Fitting a minibinder to a charged face of 5-formyltetrahydrofolate cyclo-ligase

This site poses a problem of mixed chemistry: a few nonpolar side chains lie among lysines, arginines and glutamates, so a binder has to cover greasy surface while accommodating charges of both signs. The target is 5-formyltetrahydrofolate cyclo-ligase from an unclassified member of the Methanosarcinaceae, and the binder is a helical protein of 66 residues. All structures and changes in binding described here came from computation, not experiment.

Target sequence: MKQKIRNELRYKRERMSKTDVFAKSKHIAEALLSSGLFQKAESVFAYMDVRNEVHTAPFIRECLERKKKVALPKTIGSEMIFYPIDDLDNLVKGDFGIMEPDSIKSALVVPDENSLIIVPGIGFDRLGNRLGYGVGYYDKYLSKNKYMHLIGICFEEQLVGKIPAEDTDIPMDSVLTEKEWIFIKK

Starting binder: PTQEEYDEYMDNFLVKLFQVVMDIKFLRKRIAAAGGKATPEQQAKLAELFKKEFKLFEDLIKFLGQ

Folding the sequences together gives this model.
Amino acid sequence: MKQKIRNELRYKRERMSKTDVFAKSKHIAEALLSSGLFQKAESVFAYMDVRNEVHTAPFIRECLERKKKVALPKTIGSEMIFYPIDDLDNLVKGDFGIMEPDSIKSALVVPDENSLIIVPGIGFDRLGNRLGYGVGYYDKYLSKNKYMHLIGICFEEQLVGKIPAEDTDIPMDSVLTEKEWIFIKK
Amino acid sequence: PTQEEYDEYMDNFLVKLFQVVMDIKFLRKRIAAAGGKATPEQQAKLAELFKKEFKLFEDLIKFLGQ
Repeated sequence: MKQKIRNELRYKRERMSKTDVFAKSKHIAEALLSSGLFQKAESVFAYMDVRNEVHTAPFIRECLERKKKVALPKTIGSEMIFYPIDDLDNLVKGDFGIMEPDSIKSALVVPDENSLIIVPGIGFDRLGNRLGYGVGYYDKYLSKNKYMHLIGICFEEQLVGKIPAEDTDIPMDSVLTEKEWIFIKK
Repeated sequence: PTQEEYDEYMDNFLVKLFQVVMDIKFLRKRIAAAGGKATPEQQAKLAELFKKEFKLFEDLIKFLGQ
């Protein structure tokens, strides 16, 4: 059952030290920044990490330094929407303790064929299936939008053998860990 | 400081330090990719980042001295 797998992987991730999280996140950021996908992208739709997820702030700040358009998600009720950001200093704490953009100051944006989307998850498999937090915000959002490439990022220990996939689940185009980048063949 | 205050401060400190260290690392990579000579703007940014790093340790020492 997906919930049992979620609980096991969440527990394992949450026991990682901060220094281990940062060291592994550094490698993921370096791989992203040196990739052709990043160089081609005009915009990056990312997320702010919580609870020992891959730490994304250094990657996001470097995106801004390289003049990529960056958007972060904000949840409003049952919906997830993306707002552009110019920096990381003006984020506010939203639901679930996640740092989010202040929607008063910006219009929302949607991804297009030049947008790279970075997606969190509790786990991934080598077929690109994602185990999210069980609410389906990303799957719902992605089903309505276009993008250049969808990257699931996680730590290597969050790769599992098989995740049961449902018809409404959106598979990743690739999965990136601190040790490897797995491109999913169609 | 209480153990709780210490733990909260150290978590914030580590996050901020990691950010500054990575900003320096990425700036140095951009300088190297452009031939190794920093522009005046890049030199100023690097100096700003070193000042931020110094300030973080200065504030840590002050916090630990309470």

The binder initially presented its first helix. Its Phe18, Met22 and Phe26 lay around the target's Pro58, while its Asp23, Lys25 and Arg30 formed salt bridges. Each mutant was made from the best design so far, called the parent, and every replacement was in the binder.

The first mutant changed valine 15 to threonine, glutamine 19 to aspartate, alanine 47 to serine and glycine 65 to alanine. It ranked far better and became the parent, keeping all four replacements. Gln19 had rested against the target's Pro58 and Arg61; Asp19 stayed on the proline and gained a hydrogen bond to the target's His55. Thr15 covered the target's Phe22 as valine had, and positions 47 and 65 made no lasting contact. The hydrogen bond is a plausible cause, though it was not isolated.

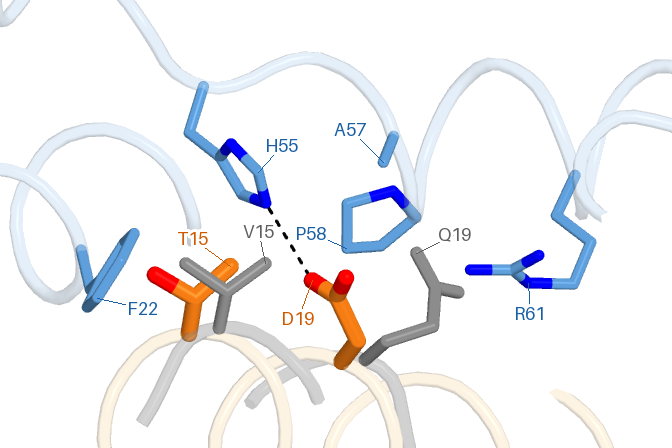
Glutamine 19 to aspartate and valine 15 to threonine near the target's Phe22, His55 and Pro58, with old side chains gray, new ones orange and target residues blue. Each close-up shows one of several predicted models, with close polar atoms joined by dashes; the text counts only contacts that most of the models share.

Next came leucine 14 to alanine, aspartate 19 to glutamate and lysine 25 to tyrosine. This mutant scored above the parent, and all three were carried forward. The longer Glu19 kept the bond to the target's His55 while reaching its Ala57 and forming a salt bridge with its Arg61. Lys25 had paired with the target's Glu30 but sat near the like charge of its Lys26. Tyr25 lay against both and hydrogen-bonded to the glutamate, presumably relieving the repulsion. Position 14 remained marginal, and the binder's Asp11 and Thr15 loosened their contacts.

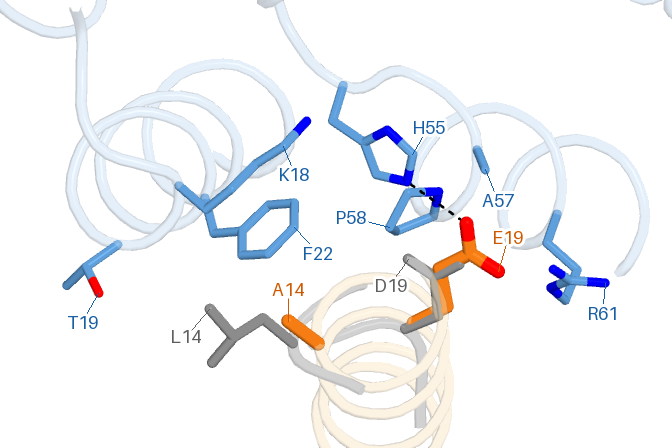
Aspartate 19 to glutamate and leucine 14 to alanine, with the target's Phe22, His55 and Arg61.

Glutamate 19 to isoleucine, on its own, was predicted to weaken binding and was dropped. Isoleucine touched the target's Ala57 and Arg61 but could offer neither the hydrogen bond nor the salt bridge, suggesting that nonpolar contact was a poor substitute here.

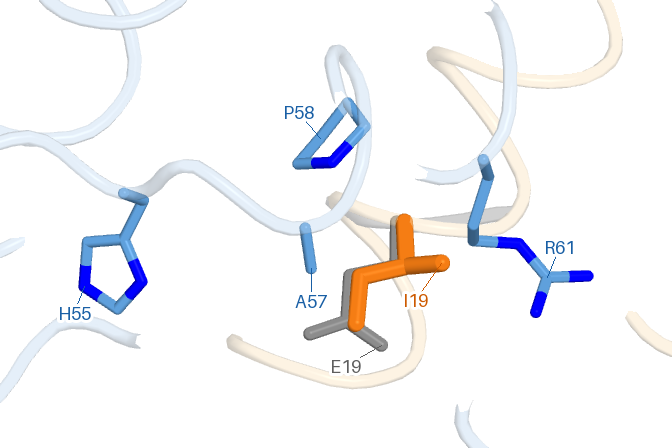
Glutamate 19 to isoleucine beside the target's His55, Ala57, Pro58 and Arg61.

Combining phenylalanine 18 to tryptophan, glutamate 19 to threonine, phenylalanine 26 to aspartate and arginine 30 to methionine ranked far worse, and the parent stood. No reliable complex emerged, so only the old contacts offer clues. Phe26 and Arg30 had both met the target's Glu62; the mutant would bring an acid toward it while removing its positive partner.

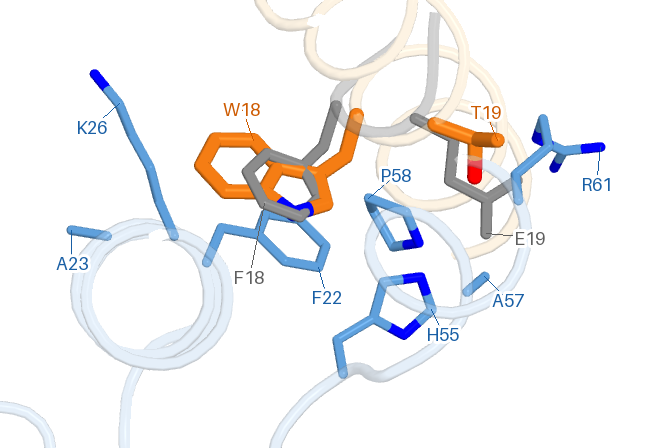
Phenylalanine 18 to tryptophan and glutamate 19 to threonine, overlaid on the parent's pose near the target's Phe22, His55 and Pro58.

Another mutant carried alanine 14 to methionine, phenylalanine 18 to tryptophan, aspartate 23 to glutamate and tyrosine 25 to lysine. It scored far below the parent, with its placement unresolved. Tryptophan may have been too large for the space Phe18 occupied among the target's Phe22, His55 and Pro58, and lysine would restore a positive charge beside the target's Lys26.

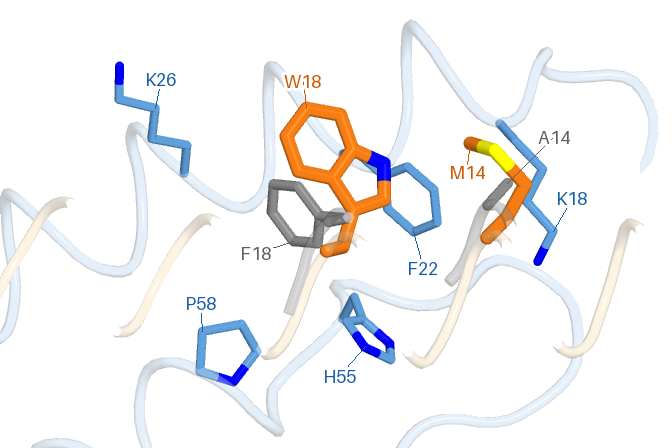
Phenylalanine 18 to tryptophan and alanine 14 to methionine, superposed on the parent's pose by the target's Lys18, Phe22 and His55.

Aspartate 11 to isoleucine, alanine 14 to valine, methionine 22 to glutamine and lysine 45 to glutamine were together expected to hurt badly. The binder could not be placed with confidence. Of the original residues only Met22 had made substantial contact, with the target's Lys26 and Pro58, so a polar amide there is the natural suspect.

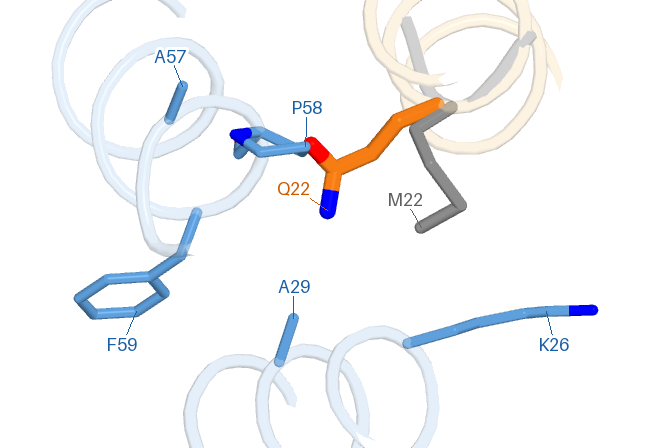
Methionine 22 to glutamine, laid over the parent's pose near the target's Lys26 and Pro58.

With phenylalanine 18 to tyrosine, glutamate 19 to leucine and phenylalanine 26 to leucine, the design ranked far worse. Tyr18 and Leu19 both lost touch with the target's His55, Leu19 had no salt bridge, and Leu26 no longer reached the target's Pro58. Even these conservative replacements for the phenylalanines came with a thinner interface, though their share of the loss is unknown.

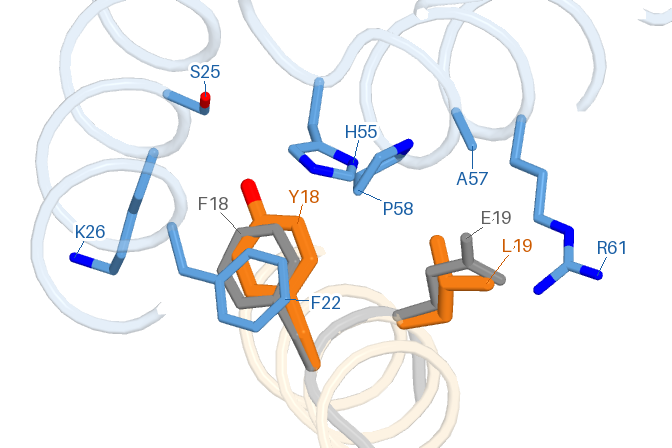
Phenylalanine 18 to tyrosine and glutamate 19 to leucine around the target's Phe22, His55 and Pro58.

Changing glutamate 19 to tyrosine, phenylalanine 26 to arginine and lysine 29 to asparagine was predicted to weaken binding greatly, and gave no trustworthy pose. Lys29 had been peripheral, so the likelier causes were losing the acid at 19 and putting a charge where Phe26 had covered the target's Leu33 and Pro58.

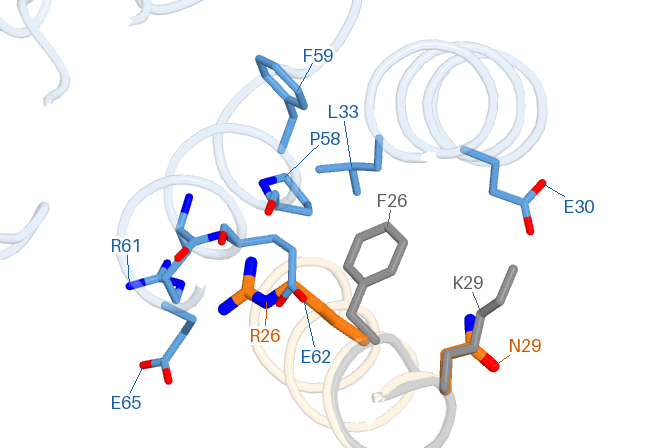
Phenylalanine 26 to arginine and lysine 29 to asparagine, overlaid on the parent's pose near the target's Glu30, Leu33 and Glu62.

The next mutant combined methionine 10 to isoleucine, threonine 15 to aspartate, aspartate 23 to arginine and alanine 38 to glycine. It scored far below the parent. Asp15 gained a salt bridge to the target's Lys18, but Arg23 faced the like charge of the target's Arg61, formerly the partner of Asp23. The binder's Phe18 also slipped off the target's His55 and Pro58, perhaps because these charges shifted the helix. Positions 10 and 38 stayed clear of the interface.

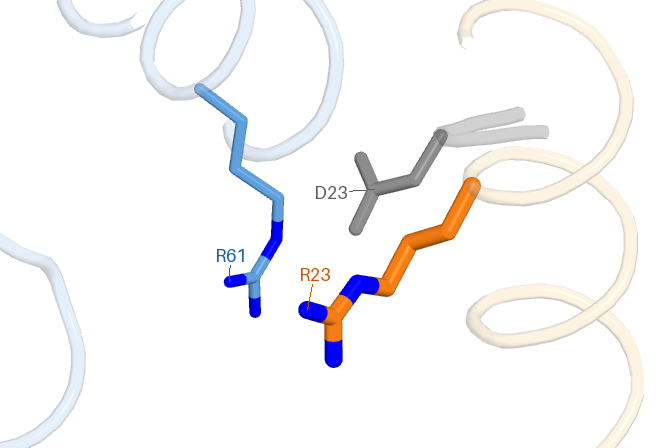
Aspartate 23 to arginine beside the target's Arg61.

Alanine 14 to leucine, glutamate 19 to aspartate, alanine 38 to glycine and serine 47 to alanine ranked about level with the parent and were not kept. Asp19 gave up the salt bridge but held the hydrogen bond to the target's His55, hinting that this bond mattered more. The binder's Thr15 settled back on the target's Phe22, which Leu14 only grazed; positions 38 and 47 remained out of contact.

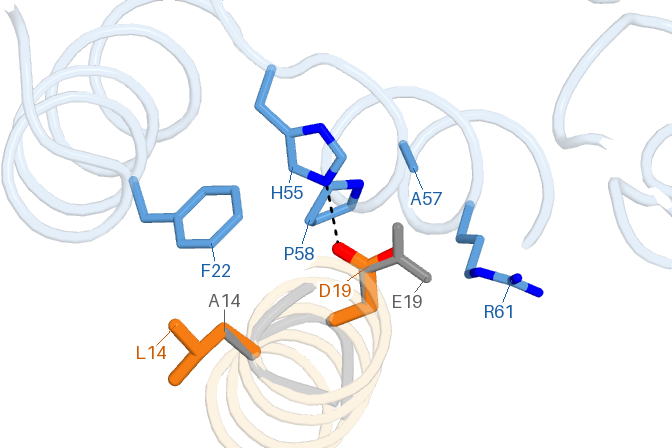
Glutamate 19 to aspartate and alanine 14 to leucine near the target's Phe22, His55 and Arg61.

Aspartate 23 to tryptophan, made alone, was predicted to strengthen binding and gave the new parent. In place of a salt bridge with the target's Arg61, the indole lay against that arginine and the target's Glu65. The binder's Glu19 lost its salt bridge too, and its Phe26 moved from the target's Pro58 toward Ala29 and Glu30. A broad ring against long charged side chains apparently outweighed the ion pairs, which often contribute little when exposed to water.

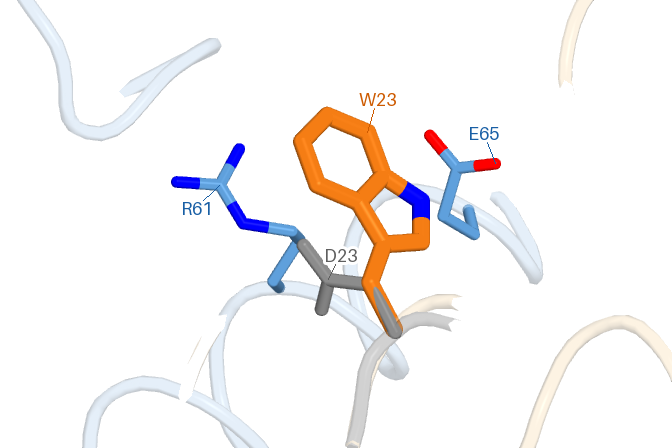
Aspartate 23 to tryptophan with the target's Arg61 and Glu65.

On this background, alanine 14 to tyrosine, glutamate 19 to lysine and arginine 30 to tyrosine ranked far worse. The modelled placement was uncertain. Lysine cannot accept a hydrogen bond from the target's His55, and tyrosine cannot reproduce the salt bridges Arg30 had made with the target's Glu62 and Glu65; either loss could have contributed.

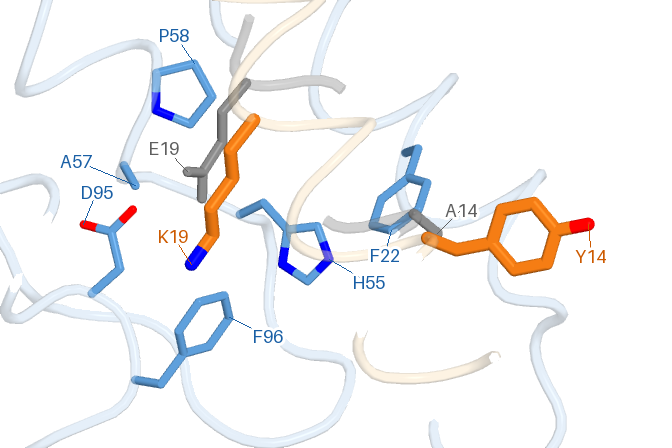
Glutamate 19 to lysine and alanine 14 to tyrosine, with the target's Phe22, His55 and Pro58.

Threonine 15 to valine, phenylalanine 18 to lysine and tyrosine 25 to methionine were expected to hurt severely, and no convincing complex formed. Lysine probably suited the largely nonpolar surroundings of position 18 poorly, while methionine had no hydroxyl for the target's Glu30.

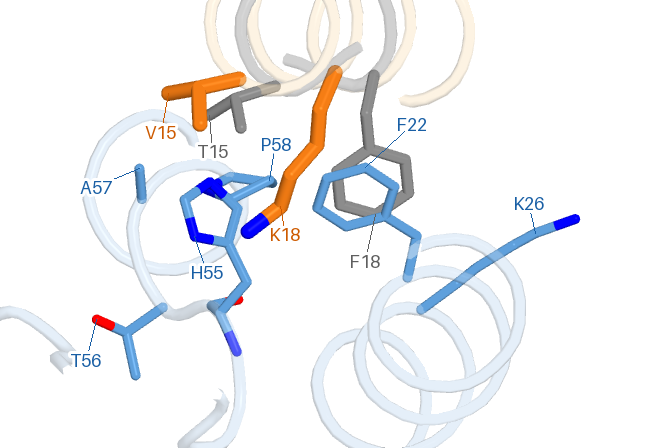
Phenylalanine 18 to lysine and threonine 15 to valine, superposed on the parent's pose near the target's Phe22, His55 and Pro58.

A mutant with phenylalanine 18 to tyrosine, glutamate 19 to glutamine, tryptophan 23 to phenylalanine and tyrosine 25 to glutamate scored far below the parent. Its pose was unreliable. Three replacements were chemically mild but altered established contacts, and Glu25 would have put an acid beside the target's Glu30.

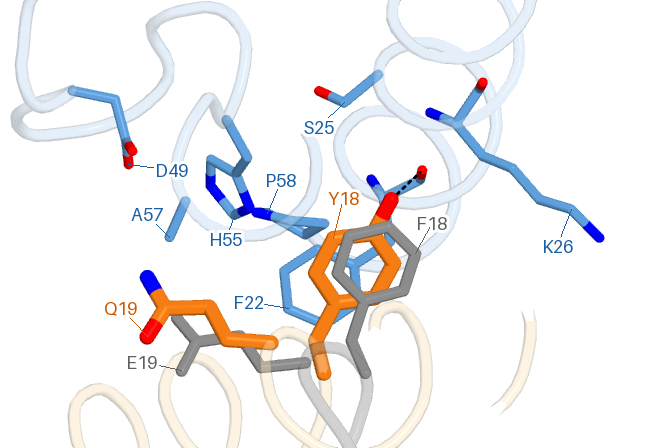
Phenylalanine 18 to tyrosine and glutamate 19 to glutamine, with the target's Phe22, His55 and Pro58.

Alanine 14 to leucine, threonine 15 to valine and phenylalanine 18 to threonine also ranked far worse. Val15 packed against the target's Phe22 and Leu14 brushed it, but the small Thr18 reached only that ring, leaving the target's His55 and Pro58. The binder's Glu19 lost its packing on the histidine as well. Since leucine 14 and valine 15 had each appeared in earlier parents, the missing phenylalanine seems the likeliest cause.

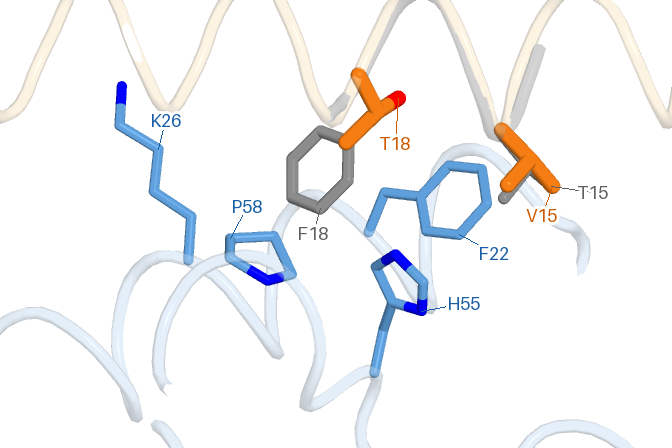
Phenylalanine 18 to threonine and threonine 15 to valine by the target's Phe22, His55 and Pro58.

Replacing three residues at once, methionine 22 to aspartate, tryptophan 23 to glutamine and phenylalanine 26 to isoleucine, was predicted to weaken binding sharply. No dependable pose was found. The mutant removed two rings and charged the position facing the target's Pro58, presumably stripping away much of the nonpolar contact.

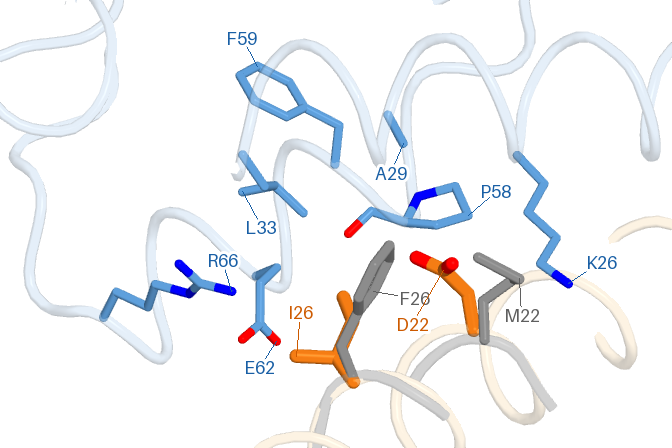
Phenylalanine 26 to isoleucine and methionine 22 to aspartate, overlaid on the parent's pose near the target's Leu33, Pro58 and Glu62.

Aspartate 11 to asparagine, phenylalanine 18 to aspartate, tyrosine 25 to leucine and arginine 30 to lysine scored far below the parent, again without a secure placement. Lys30 preserved the charge and Asp11 had scarcely touched the target, which points tentatively to the lost rings at 18 and 25.

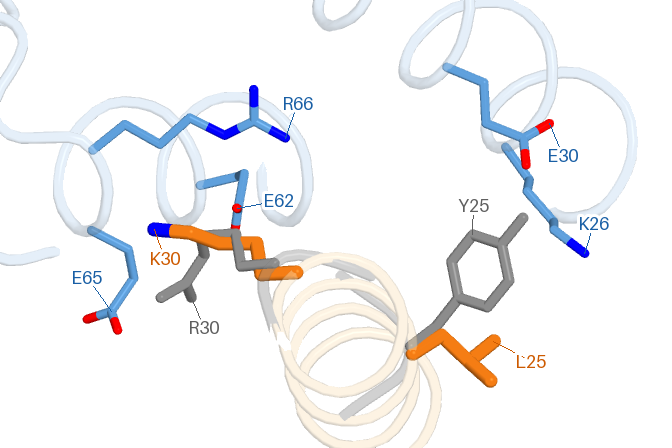
Arginine 30 to lysine and tyrosine 25 to leucine, laid over the parent's pose near the target's Glu30, Glu62 and Glu65.

The best design was therefore the parent containing Trp23, which also carried Ala14, Thr15, Glu19, Tyr25, Ser47 and Ala65. It ranked far better than the start, and its interface was predicted with confidence.

Final binder: PTQEEYDEYMDNFATKLFEVVMWIYFLRKRIAAAGGKATPEQQAKLSELFKKEFKLFEDLIKFLAQ

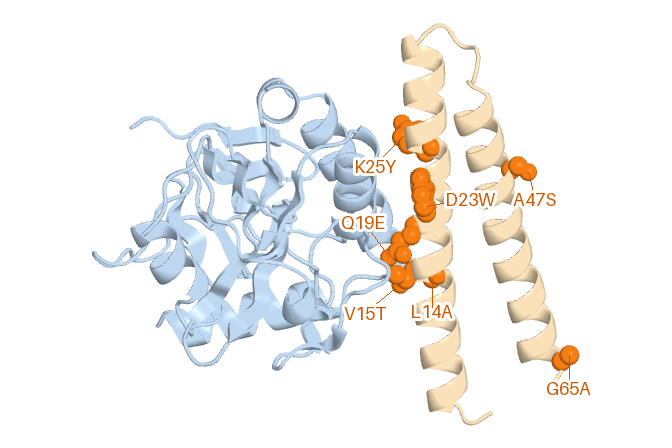
The final complex, with the target pale blue, the binder pale orange and side chains that differ from the start shown as orange spheres.

For this target, the predictions favor a helix with a nonpolar core: Phe18 against the target's Phe22, His55 and Pro58, Met22 against its Lys26 and Pro58, and Phe26 against its Ala29 and Leu33. Around that core they favor glutamate or aspartate at binder position 19 for the target's His55, tryptophan at 23 over its Arg61 and Glu65, tyrosine at 25 for its Lys26 and Glu30, and arginine at 30 for its Glu62 and Glu65. They argue against shrinking or charging the core, enlarging Phe18, making position 19 nonpolar, or facing the target's Arg61 with another positive charge. The evidence is most direct at positions 19 and 23, which were changed alone; elsewhere it rests on grouped replacements and modelled contacts.